User: The target is the RNA polymerase sigma-70 region 2 domain-containing protein from Bacillus.

Target sequence: MIRVKDIEIVEGLRKQDMLALHTAIDRYGDLIYKVVHSVLDTAHSKVLVDECVDDILLIVWYNISSYDEKRGKFRNWLISVAKFKAIDYKRKSNKVYQLQEFQQKIYVEGKNVNLTKYEGILSVNIFWEF

Starting nanobody, numbered sequentially along the chain: QVQLQESGGGLVQAGGSLRLSCAASGGTSFIKLMAWFRQAPGKAREFAAGINVRSGSTDYEDSVKGRFTISRDNAKNTMYLQMNSLKPEDTAVYYCAANVNFLGSGSFRESNFYYWGKGTQVTVSS

Backbone model:
């Protein structure tokens, strides 16, 4: 049995080759779903799970440049991306009614913090700490 | 990996009806679009009908509008094509196709479909 190596999948994704995306889904799609389900348990709707999986695949497609083979295996990077997004989705679903109180505290402390910008930058870097 | 199996093709007299089925298995949670394409003898394969699995939205090639109806049973992961008022021009191999493209294309262009069935023959006699 001869399998396309992960490095070939990564190289194809860097060139935005759709065949590489389909190969990644065929090989790692069940893993992505398992990771998302382990965080977003059966209490979350199928629609929310599907949206989370879509976001994970969008990150893989548009942020593959942040993956570095020298820092770890592609599979492990993919698990980290999936965990991060699933945790993010879980926090959003649990925090709706408390969100304004925490945001007000951040702004009242005299910090004009651009949380969206910092979170975006941190999200890309965090994928490597796992 | 997604696998597709067509059934329901056959020989029918003009004016008659057929119902095609396409059973999907393996990785079906990733399917966004399903479609029927057809290829008449000596011609290029062309889009016939398509369905967005999440929204239920459908689209049809102009020559089949009003005669063909696409539908899906989500519980069985099976897509259907009801073909009524069949004409000899409908004679073709009918292929089931699926895509898992998450990049925003709702288009039923052939190049957007990665997964294909083997096809089922439909023959409409005069």
């Amino acid at each position: 049995m001869i399998r396309v190596k992960d490095i070939e999948i990564v190289e194809g994704l860097r060139k935005q080759d759709m065949l590489a995306l389909h190969t990644a889904i065929d090989r790692y799609g069940d893993l992505i779903y398992k990771v998302v389900h382990s965080v977003l348990d059966t209490a979350h709707s199928k629609v929310l799970v599907d949206e989370c999986v879509d976001d994970i695949l969008l990150i893989v497609w548009y942020n593959i440049s942040s993956y570095d083979e020298k820092r770890g295996k592609f599979r492990n990077w993919l698990i980290s991306v999936a965990k991060f997004k699933a945790i993010d989705y879980k926090r959003k679903s649990n925090k709706v009614y408390q969100l304004q109180e925490f945001q007000q505290k951040i702004y009242v402390e005299g910090k004009n913090v651009n949380l969206t910008k910092y979170e975006g930058i941190l999200s890309v870097n965090i994928f490597w700490e796992f | 990996q997604v696998q597709l199996q067509e059934s329901g093709g056959g020989l029918v007299q003009a004016g008659g009806s057929l119902r095609l089925s396409c059973a999907a298995s393996g990785g079906t949670s990733f399917i966004k679009l399903m479609a029927w394409f057809r290829q008449a003898p000596g011609k290029a394969r062309e889009f016939a009908a398509g369905i967005n699995v999440r929204s239920g939205s459908t689209d049809y090639e102009d020559s089949v509008k009003g005669r063909f109806t696409i539908s899906r049973d989500n519980a069985k992961n099976t897509m259907y094509l009801q073909m009524n008022s069949l004409k000899p021009e409908d004679t073709a191999v009918y292929y089931c196709a699926a895509n898992v493209n998450f990049l925003g294309s709702g288009s039923f262009r052939e190049s957007n479909f990665y997964y294909w069935g083997k096809g089922t023959q439909v023959t409409v006699s005069s």

Reply: All structures and binding outcomes here are predictions, with no measurements behind them.

User: The binder's Phe30, in CDR1, touches target Ile25, Gly29, Tyr33, Val53 and Leu57, and its Tyr114, in CDR3, touches target Leu19 and His22. True or false: F30M with Y114L strengthens binding.

Reply: False; predicted binding gets weaker, and the starting design stays the template. The variant cannot be placed reliably on the target. Losing two aromatic rings may cost packing, but neither replacement can be blamed alone.

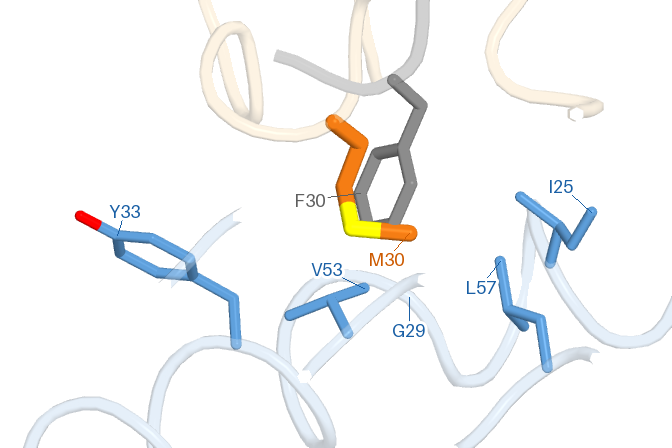
F30M near target Ile25, Tyr33 and Leu57, with the old side chain gray, the new one orange and target residues blue. Dashes in these pictures mark polar contacts in a single prediction; some don't hold up in repeat predictions, and the text doesn't count them.

User: In CDR3, Asn99 has no lasting contact, while Phe102 meets target Ile25, Asp54 and Leu57. Is binding better after N99S and F102I, or not?

Reply: Better, the prediction says, and both enter the template. Ser99 also lacks a steady partner, and Ile102 rests against target Leu57 and Leu58. An aliphatic chain may suit those leucines, though either replacement could be responsible.

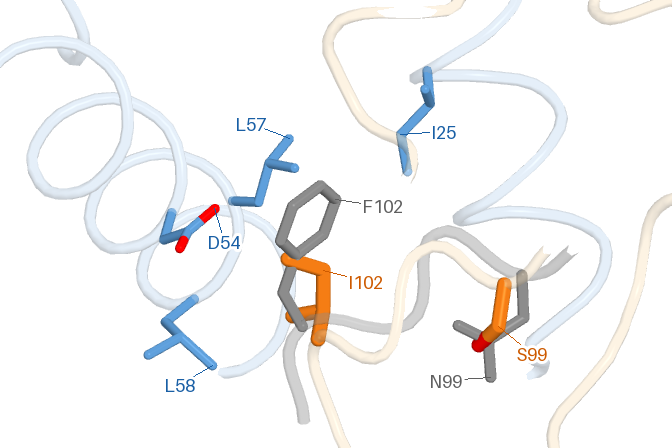
F102I and N99S, with target Ile25, Asp54, Leu57 and Leu58.

User: Binder Ser29 touches target Tyr33 and makes a backbone hydrogen bond to it, while Phe30 covers its largely hydrophobic patch. Suppose S29D and F30W go in. What happens to binding?

Reply: Predicted binding decreases, so neither is kept. Asp29 retains the serine's contacts, and Trp30 adds target Ile32 to the phenylalanine's. The contacts don't explain the decline.

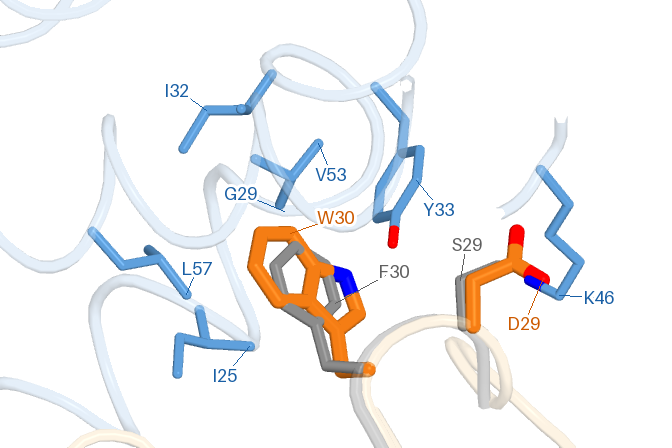
F30W and S29D, with target Ile25, Ile32, Tyr33 and Lys46.

User: Tyr115, in CDR3, touches target His22 and hydrogen-bonds to target Asp26. If you tried Y115N, with F30W again at the hydrophobic patch, what would you anticipate?

Reply: A large predicted decline, leaving the template unchanged. No dependable binding arrangement emerges. Asparagine may be too short to replace the tyrosine's contacts, but the tryptophan could contribute too.

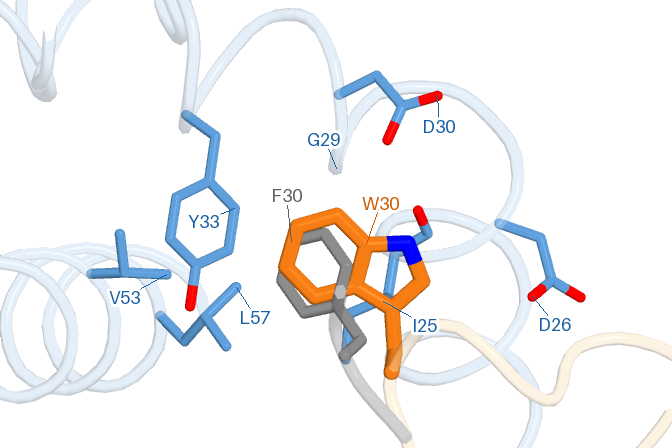
F30W among target Ile25, Gly29, Tyr33, Val53 and Leu57.

User: Val100, in CDR3, lies against target His22 and Ile25. True or false: V100Y strengthens binding.

Reply: True, predicted binding improves greatly, and Tyr100 joins the template. It keeps both contacts and adds a hydrogen bond to target Asp26, although binder Ile102 leaves target Leu57. Tyrosine probably suits this spot by offering both a ring for packing and a hydroxyl for the carboxylate.

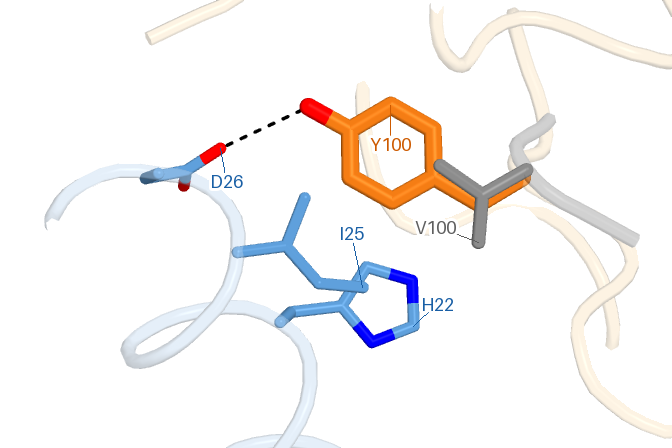
V100Y beside target His22, Ile25 and Asp26.

User: Around binder Tyr100, Ser99 has no steady partner, Ile102 now touches target Leu21 and Ile25, and Leu103 touches target Met18 and Trp61. Is binding better after S99T, Y100K, I102F and L103D, or not?

Reply: It is predicted to be far worse, and all four are dropped. With no trustworthy model of the complex, the cause is uncertain. Losing the tyrosine and putting a charge at hydrophobic position 103 are both plausible.

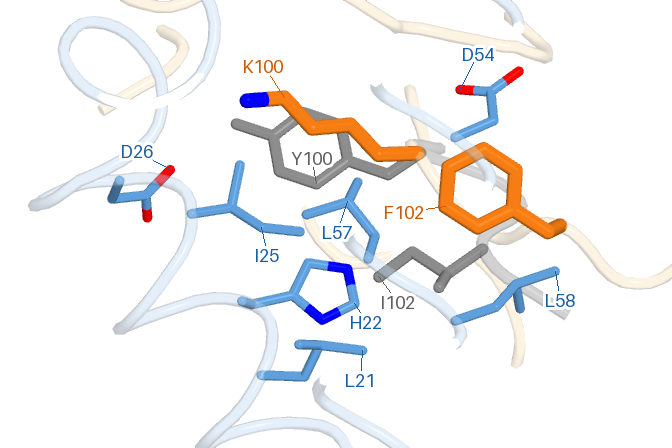
I102F and Y100K laid onto the earlier design's pose, near target Leu21, His22, Ile25 and Asp26.

User: Binder Tyr100 bonds to target Asp26 and shares target Ile25 with Ile102. What happens to binding with Y100F and I102T?

Reply: Computed binding decreases sharply, so the template stands. The variant has no well-defined placement. Phenylalanine lacks the hydroxyl and threonine is less hydrophobic than isoleucine, and either could matter.

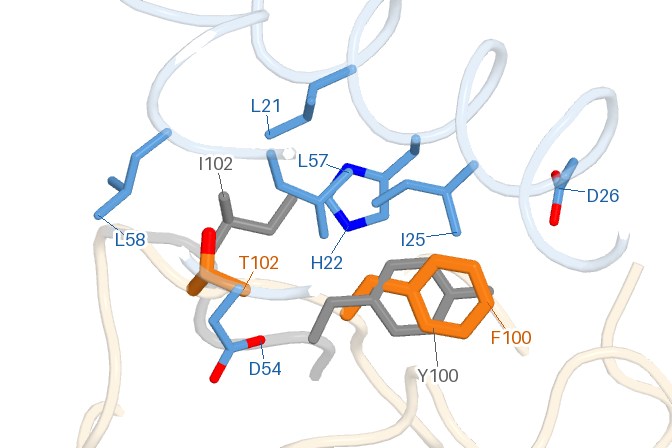
Y100F and I102T, with target Leu21, His22, Ile25 and Asp26.

User: Binder Ser29 touches target Tyr33, while Arg109, in CDR3, has no stable contact. What would you anticipate from S29R with R109A?

Reply: A predicted improvement, and both are carried forward. Arg29 keeps the Tyr33 contact and forms a salt bridge with target Asp30, while binder Phe30 loses target Val53. The charge pairing may help, though R109A could also contribute.

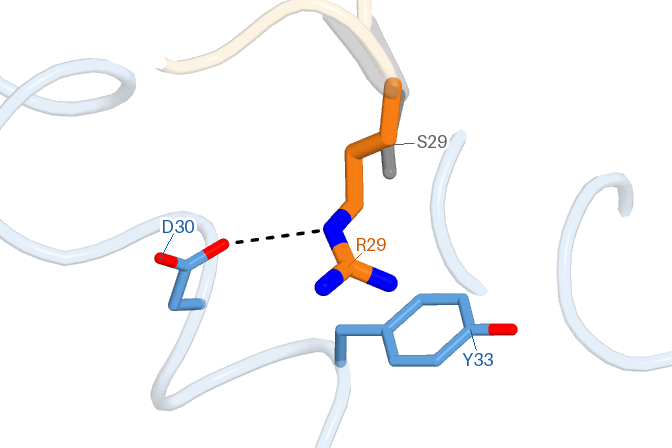
S29R beside target Asp30 and Tyr33.

User: Binder Tyr100 still engages target His22, Ile25 and Asp26. True or false: the reversal Y100V strengthens binding.

Reply: False; modelled binding gets much weaker, so tyrosine stays. Val100 touches only target His22. Binder Ile102 shifts from target Leu21 and Ile25 to Leu57, and Tyr115 loses its packing against target Asp26. Binder Phe30 regains target Val53 and binder Arg54 pairs with target Asp50, apparently without making up for the tyrosine.

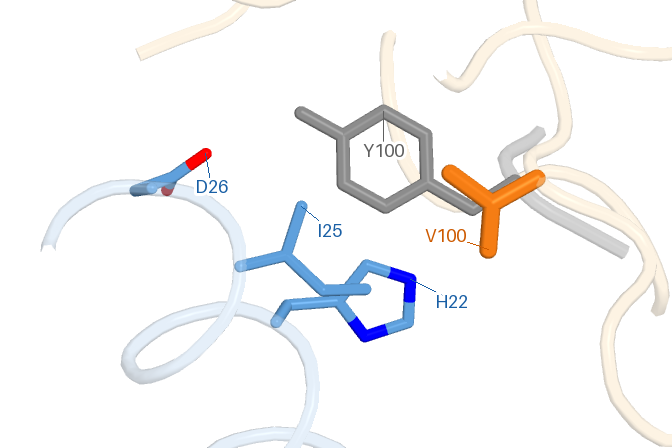
Y100V beside target His22, Ile25 and Asp26.

User: With Tyr100 holding those same partners and Leu103 against target Met18 and Trp61, is binding better after Y100F and L103I, or not?

Reply: It's worse in the prediction, and the pair is set aside. Both new residues preserve their packing, but position 100 loses its hydrogen bond to target Asp26, and binder Tyr115 stops packing against that aspartate. This points to the missing hydroxyl without isolating it.

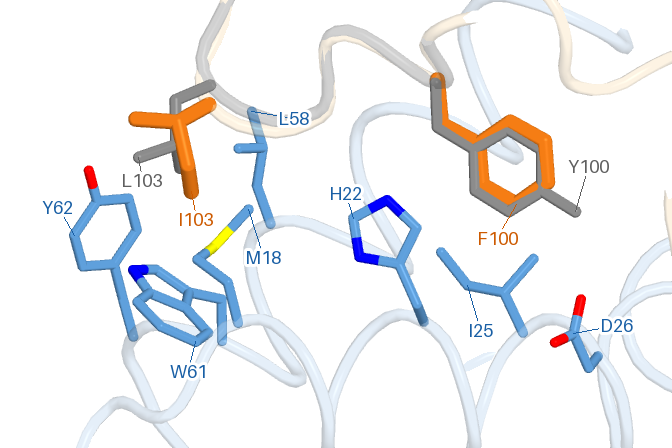
L103I and Y100F, with target Met18, His22, Asp26 and Trp61.

User: Arg54, in CDR2, forms a salt bridge with target Asp54. Ile102 touches target Leu21 and Ile25, Leu103 target Met18 and Trp61, and Tyr114 target Met18, Leu19 and His22. What happens with R54K, I102M, L103I and Y114F?

Reply: Predicted binding increases, making this the template. Lys54 has no steady contact, Met102 reaches target Leu57 and Leu58, Ile103 adds target Tyr62, and Phe114 keeps the same partners. Binder Tyr100 gains a backbone hydrogen bond to target His22, and Asn101 meets target Met18. A better CDR3 fit may outweigh the lost salt bridge, but no single replacement can take the credit.

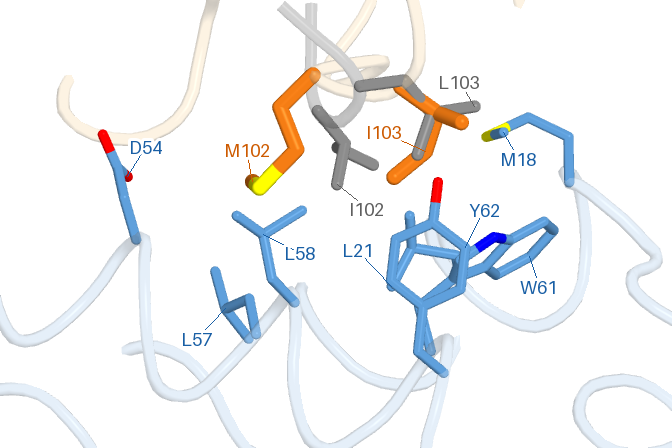
I102M and L103I, with target Met18, Leu57, Leu58, Trp61 and Tyr62.

User: In this template, binder Arg29 lies against target Tyr33 and hydrogen-bonds to it. If you tried R29T, what would you expect?

Reply: A decline in computed binding, so arginine remains. Thr29 still touches Tyr33, as binder Phe30 now does, but the hydrogen bond is gone. Threonine is probably too short to reproduce it.

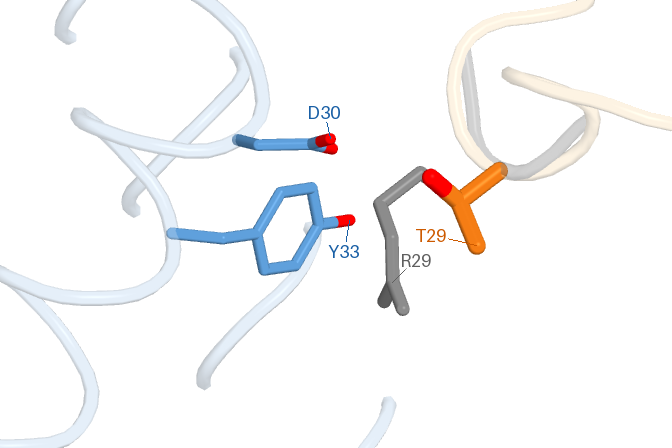
R29T beside target Asp30 and Tyr33.

User: Binder Ser99 only grazes target His22. True or false: S99D strengthens binding.

Reply: False; predicted binding gets weaker, and serine stays. Asp99 hydrogen-bonds to His22, and binder Phe30 gains target Leu57. However, Tyr100 loses its backbone bond to target His22, Asn101 leaves target Met18, and Tyr115 loses packing against target Asp26. The new bond seems to come at its neighbors' expense.

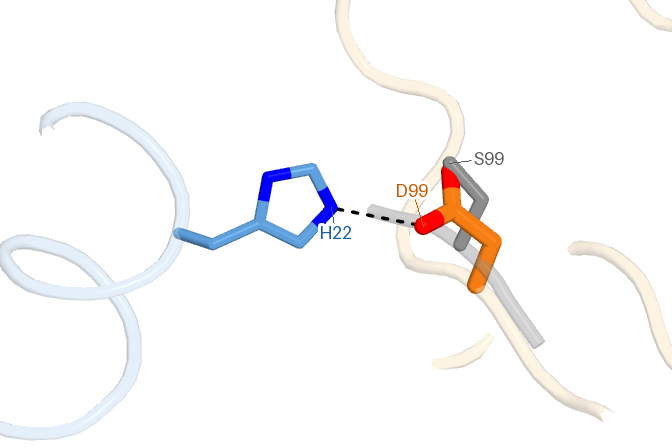
S99D beside target His22.

User: Binder Phe30 rests on target Ile25 and Gly29. Is binding better after F30G, or not?

Reply: It's far worse as modelled, so Phe30 is retained. No reliable complex emerges. Glycine removes the ring and loosens the backbone, probably leaving this hydrophobic patch uncovered.

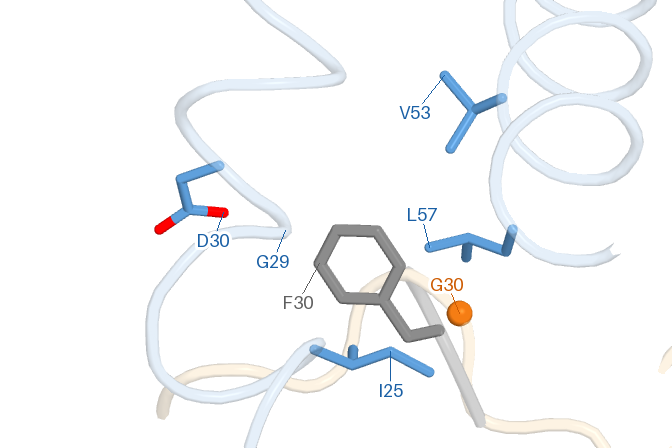
F30G laid onto the earlier design's pose, near target Ile25, Gly29 and Leu57.

User: Binder Tyr100 touches target His22 and Ile25, with hydrogen bonds to His22 and Asp26. Suppose Y100E goes in. What happens to binding?

Reply: Predicted binding decreases steeply, and the template holds. The new contacts are uncertain, but glutamate lacks the ring and would likely be repelled by target Asp26.

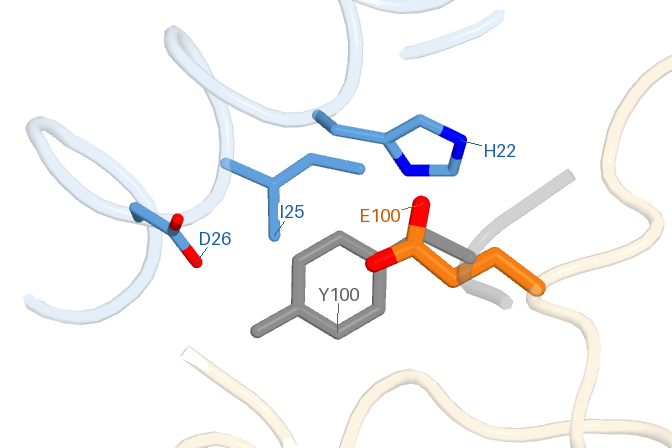
Y100E beside target His22, Ile25 and Asp26.

User: In the binder, Arg29 meets target Tyr33, Phe30 target Ile25 and Gly29, Asn101 target Met18, and Met102 target Leu57 and Leu58. What would you anticipate from R29L, F30Y, N101F and M102G?

Reply: A large computed decline, and none is kept. The binder's position is unresolved. Losing the arginine's hydrogen bond and the methionine's packing may weaken two loops at once, but this round cannot separate the four effects.

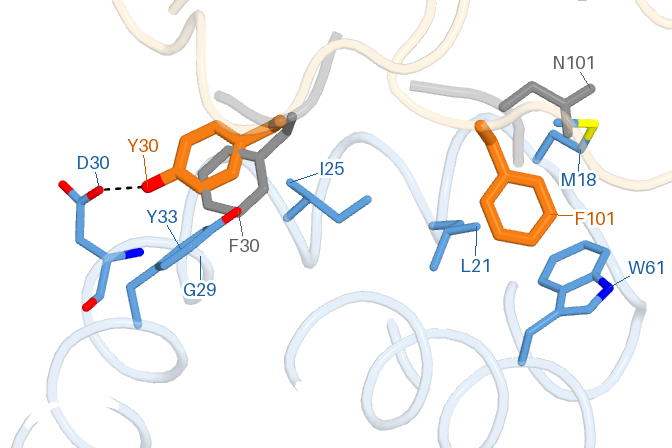
F30Y and N101F, with target Met18, Ile25, Gly29 and Trp61.

User: Binder Arg29 still touches and hydrogen-bonds to target Tyr33. True or false: R29S strengthens binding.

Reply: False; predicted binding gets much weaker, so arginine stays. Ser29 touches Tyr33 without the hydrogen bond, and binder Phe30 gains contact with that ring. As with threonine, a short side chain seems unable to stand in for arginine.

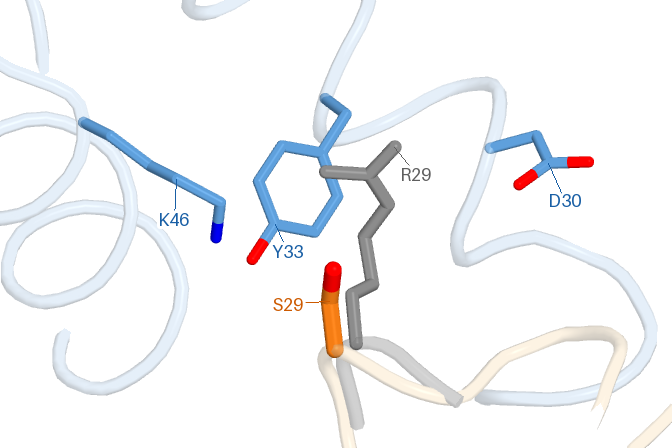
R29S near target Asp30, Tyr33 and Lys46.

User: Which design is best overall, and what does this target want from a binder?

Reply: The best is the template that took in R54K, I102M, L103I and Y114F: QVQLQESGGGLVQAGGSLRLSCAASGGTRFIKLMAWFRQAPGKAREFAAGINVKSGSTDYEDSVKGRFTISRDNAKNTMYLQMNSLKPEDTAVYYCAASYNMIGSGSFAESNFFYWGKGTQVTVSS

Relative to the start, it carries S29R, R54K, N99S, V100Y, F102M, L103I, R109A and Y114F. It is predicted to bind far better, with a confidently modelled interface.

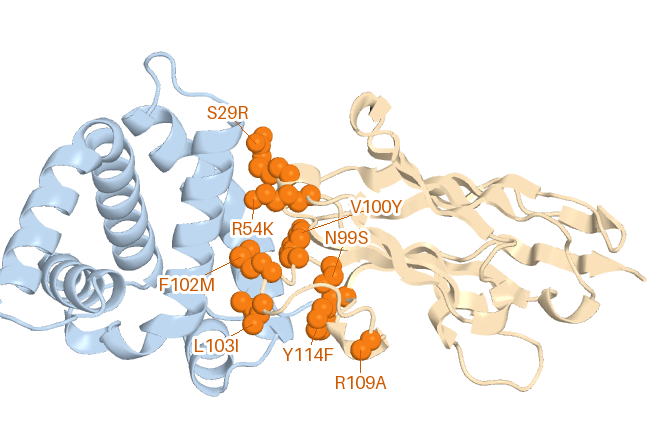
The whole final complex, with the target pale blue, the binder pale orange and side chains that differ from the start as orange spheres.

The predictions favor hydrophobic packing along the target's helices, supported by well-placed hydrogen bonds. The clearest preferences are binder Tyr100, spanning target His22, Ile25 and Asp26; Phe30, covering target Ile25 and Gly29; and the long, polar Arg29 at target Tyr33.

With less certainty, since they changed only in groups, the predictions favor aliphatic side chains at binder position 102, against target Leu57 and Leu58, and at 103, against target Met18, Trp61 and Tyr62. The same goes for rings at 114 and 115 near target His22, with Tyr115 bonding to target Asp26. Binder Lys32 forms a salt bridge with target Asp54 but is never varied.

They disfavor short side chains at binder position 29, glycine at 30, aspartate at 99, and valine or glutamate at 100. Every combination that replaces Phe30 or Tyr100 also fares worse, even with another aromatic residue.